# Shaping a minibinder for a response regulator receiver domain

The target is a response regulator receiver domain-containing protein from Paracoccaceae.

Target sequence: MSRLILIVEDEILVGLDLSEALHEAGFRTRLARDMFSALRIALEDTVDLATMDVNLAHDTDGVETAIRLRQAHDVPSVFVSASLDGKTRERAQASGPVGFLDKPVATQQLVGVVTRYLAQADAAGPRA

Starting binder: RRPGLLERAGVDFDMTPREIFERGVREYVAAVEETARRAGRIENVELHRDQARRFAPLVVELLEDVLAQ

All structures and outcomes here are computed predictions, and none has been checked by experiment.

## The binder's helices around target L13 and L16

Round 1 changes Y to L at position 28 and L to Q at position 58, and the predicted strength of binding shrinks. Position 28 only grazes target L13 either way. Q58 still lies against target L16 and D17 and adds a backbone hydrogen bond to L16, but binder F55 loses target D17. The new bond may not repay the lost hydrophobic packing. The starting binder remains the working design.

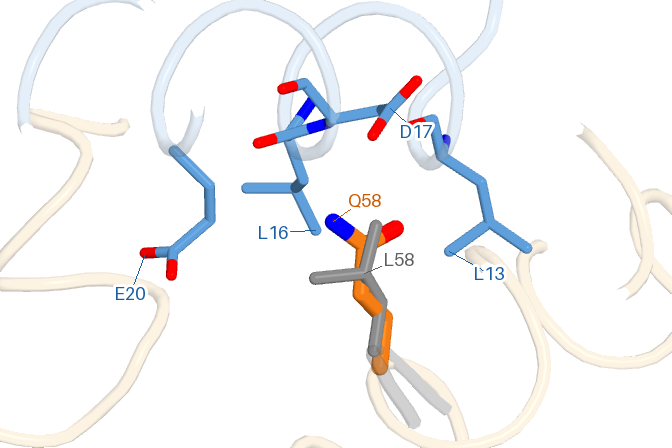
L to Q at position 58 near target L13, L16, D17 and E20, with the old side chain gray, the new one orange and target residues blue. Dashes in these pictures mark polar contacts in a single prediction; the description keeps to bonds found in a majority of the models.

In round 2, the model suggests that A to E at position 9 with V to I at position 59 leaves affinity far lower. Binder A9 had hydrogen-bonded through its backbone to target T29, and V59 had touched target L13. The variant has no reliable placement, so its contacts offer no explanation.

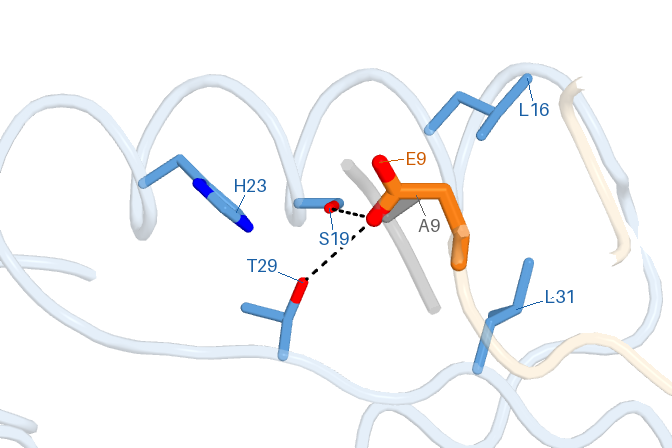
A to E at position 9, near target S19, H23 and T29.

Round 3 swaps G to F at position 24 and V to M at position 59, which is expected to make a much weaker binder. Both original residues sit beside target L13, and the variant finds no convincing fit. Larger side chains may crowd this spot.

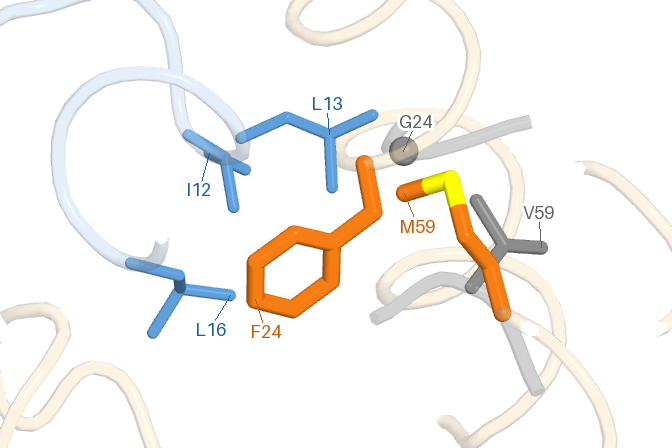
G to F at position 24 and V to M at position 59, overlaid on the earlier pose by target I12, L13 and L16.

Round 4 pairs L to H at position 5 with Y to F at position 28, and is predicted to fall far behind the working design. Binder L5 had rested on target L16 and E20, while Y28 skimmed target L13. Docking becomes uncertain, perhaps because histidine is too polar to replace leucine.

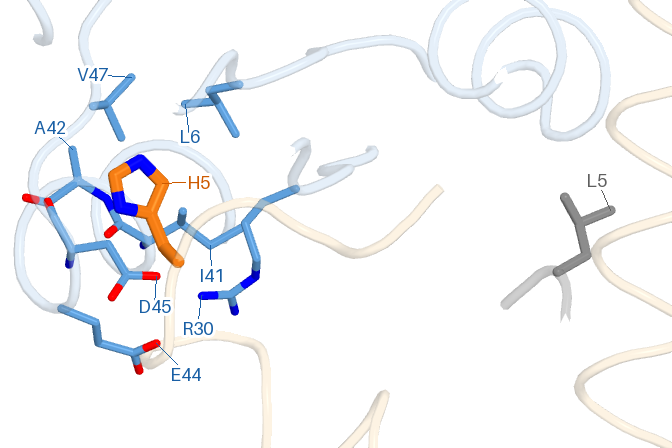
L to H at position 5, overlaid on the earlier pose, with target R30, I41 and E44.

## The first helix and its loop

For round 5, consider A to F at position 9 and V to F at position 11, which together worsen modelled binding sharply. Binder A9 had bonded to target T29, while V11 brushed target L16 and L31. The model cannot place the variant with confidence; two rings may be too bulky here.

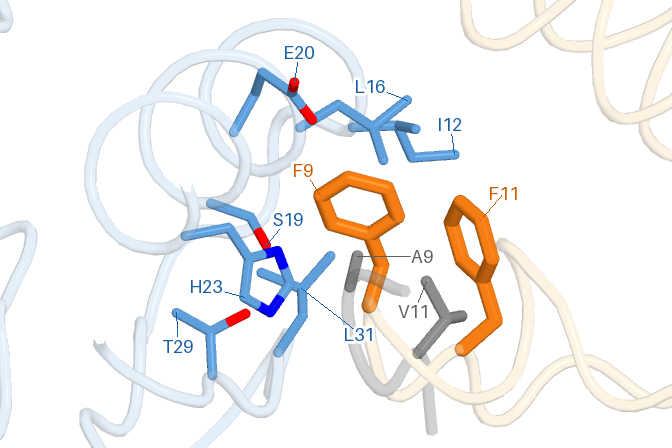
A to F at position 9 and V to F at position 11, near target L16, T29 and L31.

Under round 6's changes, L to K at position 5 and A to S at position 9, interaction is predicted to be strongly disfavored. No dependable structure shows what becomes of the old contacts with target L16, E20 and T29. Lysine could in principle pair with E20, but may cover L16 poorly.

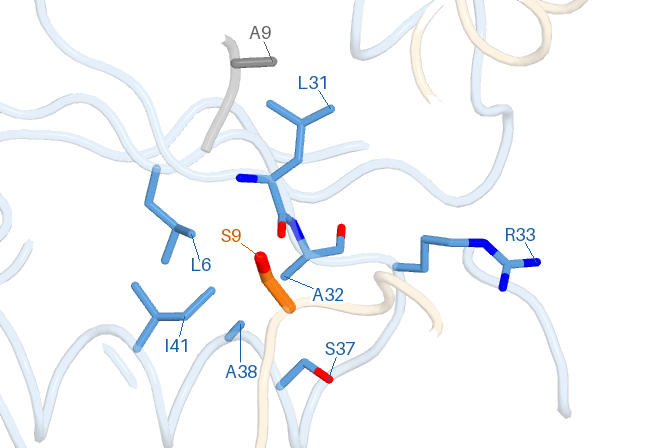
A to S at position 9, overlaid on the earlier pose, with target L31, A32 and R33.

## The charges at target D17 and R33

Round 7 changes R to Q at position 54 and L to I at position 62, and computed binding strength drops steeply. Binder R54 had formed a salt bridge with target D17 and a hydrogen bond to the backbone of target V105, while L62 touched target L16. Neutral glutamine cannot keep that bridge, which may explain why no clear binding mode emerges.

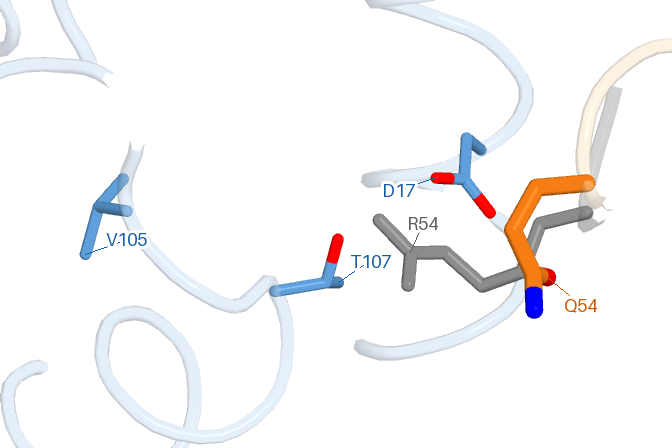
R to Q at position 54, near target D17, V105 and T107.

In round 8, the model suggests that R to Q at position 23 with F to A at position 55 lowers affinity. Q23 keeps target I12 and avoids arginine's like-charge encounter with target R33, but gives up a salt bridge to target D10. Binder F55 had covered target L13, V14 and D17, whereas alanine hardly reaches L13, a likely cost.

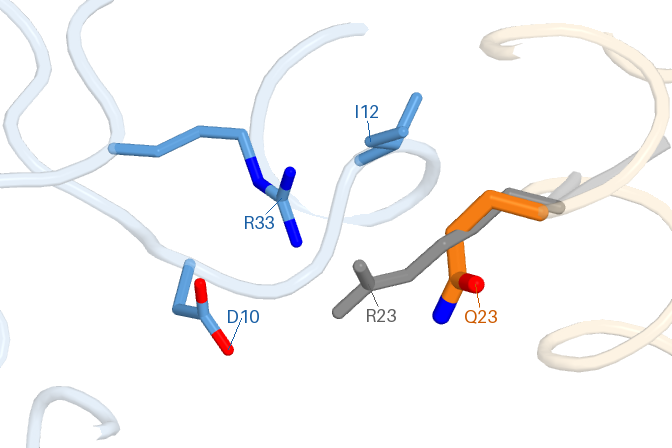
R to Q at position 23, near target D10, I12 and R33.

Round 9 swaps L to F at position 5 and R to E at position 23, which is expected to make a stronger binder. F5 keeps the packing on target L16 and E20. E23 still touches target I12 and trades the bridge to target D10 for one to target R33. Turning repulsion into attraction plausibly helps, though the larger F5 may contribute. Both changes enter the working design.

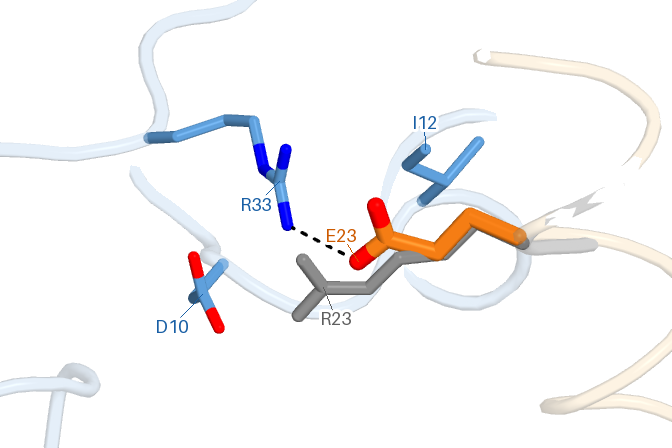
R to E at position 23, near target D10, I12 and R33.

Round 10 combines R to Q at position 54 with L to M at position 62, and is predicted to trail the working design badly. The variant cannot be docked reliably. As in round 7, removing the bridge to target D17 is a suspect, but both rounds also replace the leucine touching target L16.

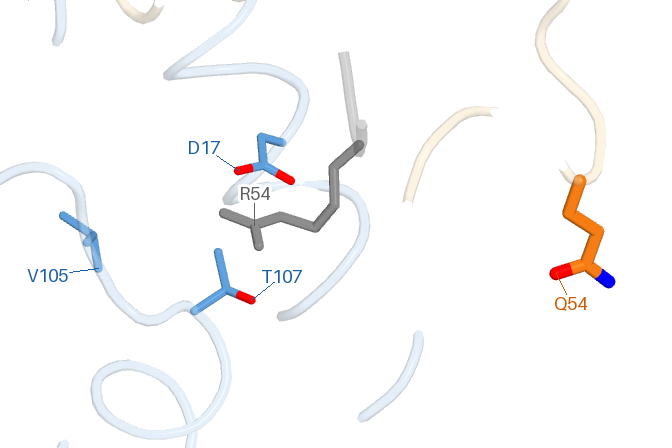
R to Q at position 54, overlaid on the earlier pose by target D17, V105 and T107.

## From target P104 to the helix carrying L13

For round 11, consider L to A at position 47 and A to L at position 52, which together improve predicted binding. A47 touches target P104 just as leucine did, and position 52 has no lasting target contact before or after. Binder Y28 now settles against target L13, so internal repacking may be responsible, but the direct contacts don't explain the gain. Both changes are kept.

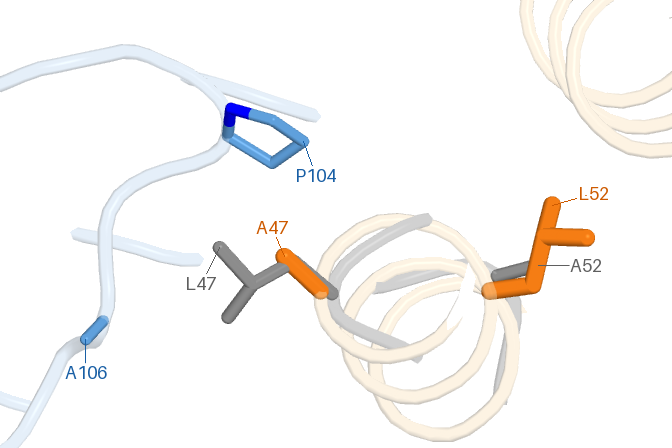
L to A at position 47 and A to L at position 52, with target P104 and A106.

Under round 12's changes, Y to K at position 28 and F to Y at position 55, the modelled interaction is heavily disfavored. K28 exchanges packing on target L13 for a salt bridge to target E11, while Y55 retains phenylalanine's contacts. Binder E27 also loses its packing on target I12 and L13 and its bond to the L13 backbone. The new charge pairing apparently cannot compensate.

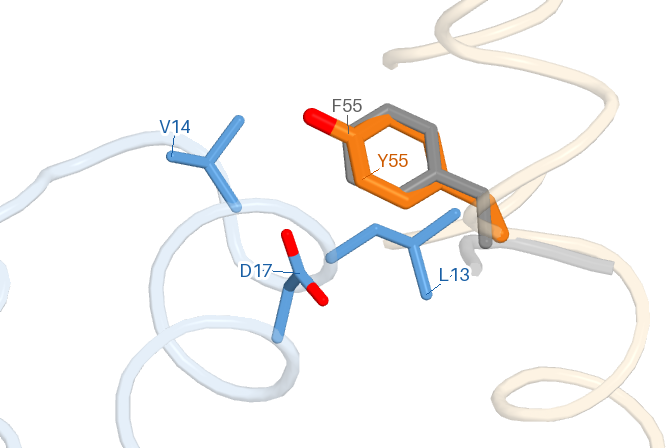
F to Y at position 55, near target L13, V14 and D17.

Round 13 changes F to I at position 5 and Y to H at position 28, and predicted binding strength holds about steady. I5 still meets target L16 and E20, suggesting that a ring is optional there. H28 only skims target L13, while binder E27 gains a hydrogen bond to the backbone of target V14. Neither change is kept.

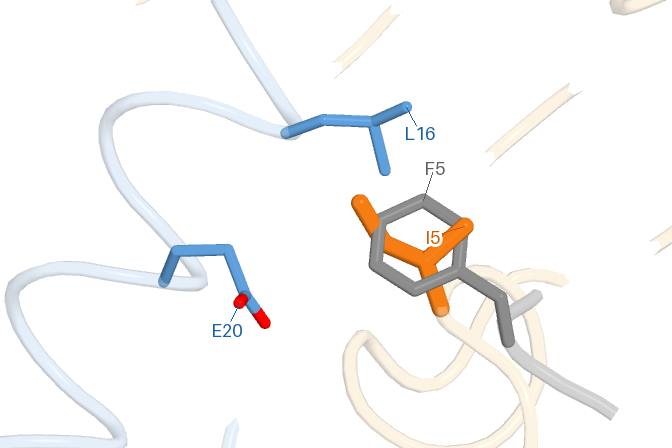
F to I at position 5, near target L16 and E20.

In round 14, the model suggests that E to D at position 27 with F to L at position 55 leaves affinity lower. D27 keeps the hydrogen bonds to the backbone of target I12 and L13 but stops packing against I12, and L55 misses target V14. Both side chains may simply be too small.

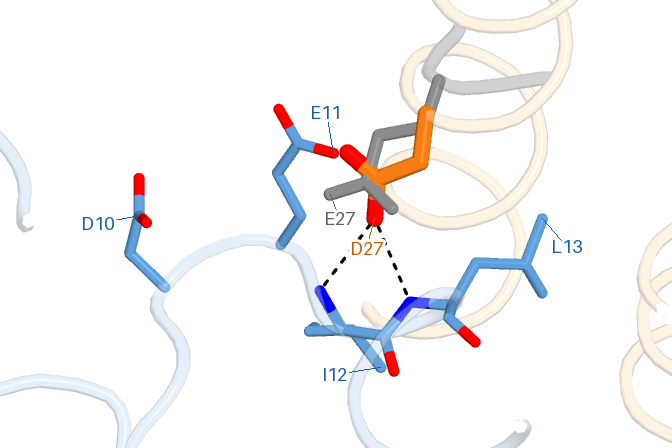
E to D at position 27, near target E11, I12 and L13.

## Along the target helix to S19 and E20

Round 15 swaps A to S at position 9 and Y to F at position 28, which is expected to make a stronger binder. S9 keeps the backbone hydrogen bond to target T29 and adds one to target S19, while F28 stays against target L13. Both join the working design. Their presence in rounds 4 and 6 suggests that position 5 caused those losses, although the surrounding sequence has since changed.

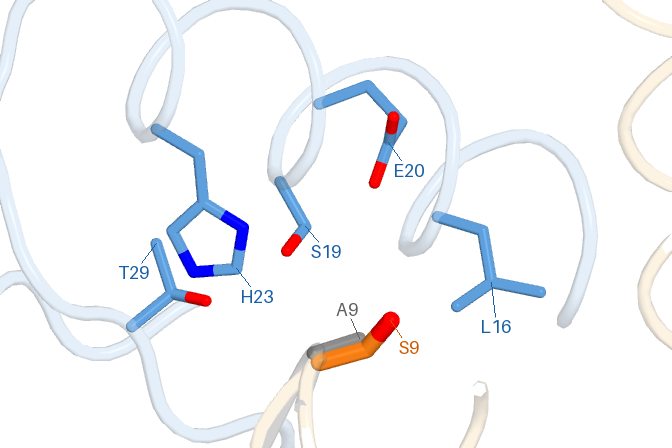
A to S at position 9, near target S19, H23 and T29.

Round 16 pairs G to I at position 24 with L to F at position 58, and is predicted to fall far short of the working design. Binder G24 had lain close to target I12 and L13, and L58 against target L16, D17 and E20. No trustworthy complex results. As in round 3, position 24 may lack room for bulk, though neither round isolates it.

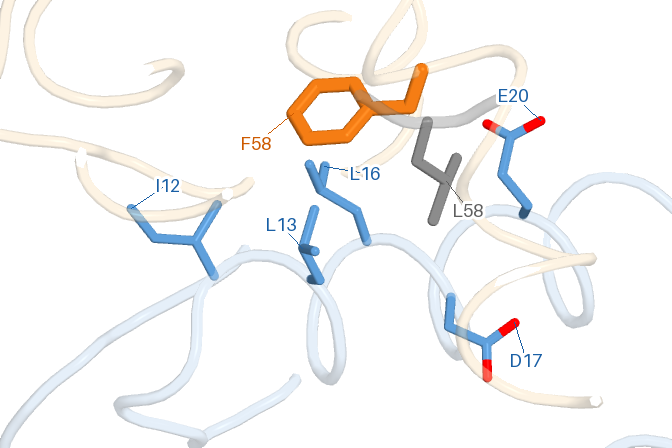
L to F at position 58, overlaid on the earlier pose by target L16, D17 and E20.

## What this target wants

The best design comes from round 15 and is predicted to bind far better than the start. It carries F5, S9, E23, F28, A47 and L52.

Final binder: RRPGFLERSGVDFDMTPREIFEEGVREFVAAVEETARRAGRIENVEAHRDQLRRFAPLVVELLEDVLAQ

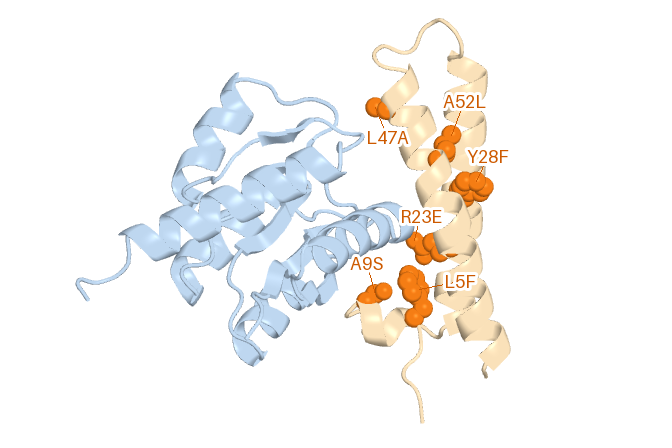
The final complex, with the target pale blue, the binder pale orange and side chains that differ from the start as orange spheres.

The predictions favor hydrophobic cover for target I12, L13, V14 and L16, supplied by binder F5, I20, F28, F55, L58, V59 and L62. Isoleucine also appears acceptable at position 5.

Around that patch, they favor complementary charges: binder D12 with target R30 and R40, binder E23 with target R33, and binder R54 with target D17. Hydrogen bonds tie binder S9 to target S19 and T29, binder G10 to target L31, and binder E27 to the backbone of target I12 and L13. Binder H48 and Q51 lean on target P104, and the binder's nearby A47 and L52 are favored as a pair.

Because every change came with a partner, the cautions are inferences. The predictions argue against polar or charged residues at binder position 5, bulk at 9, 11 and 24, smaller side chains at 27 and 55, and losing the positive charge at 54. They also discourage trading hydrophobic packing at 28 or 58 for a new polar contact.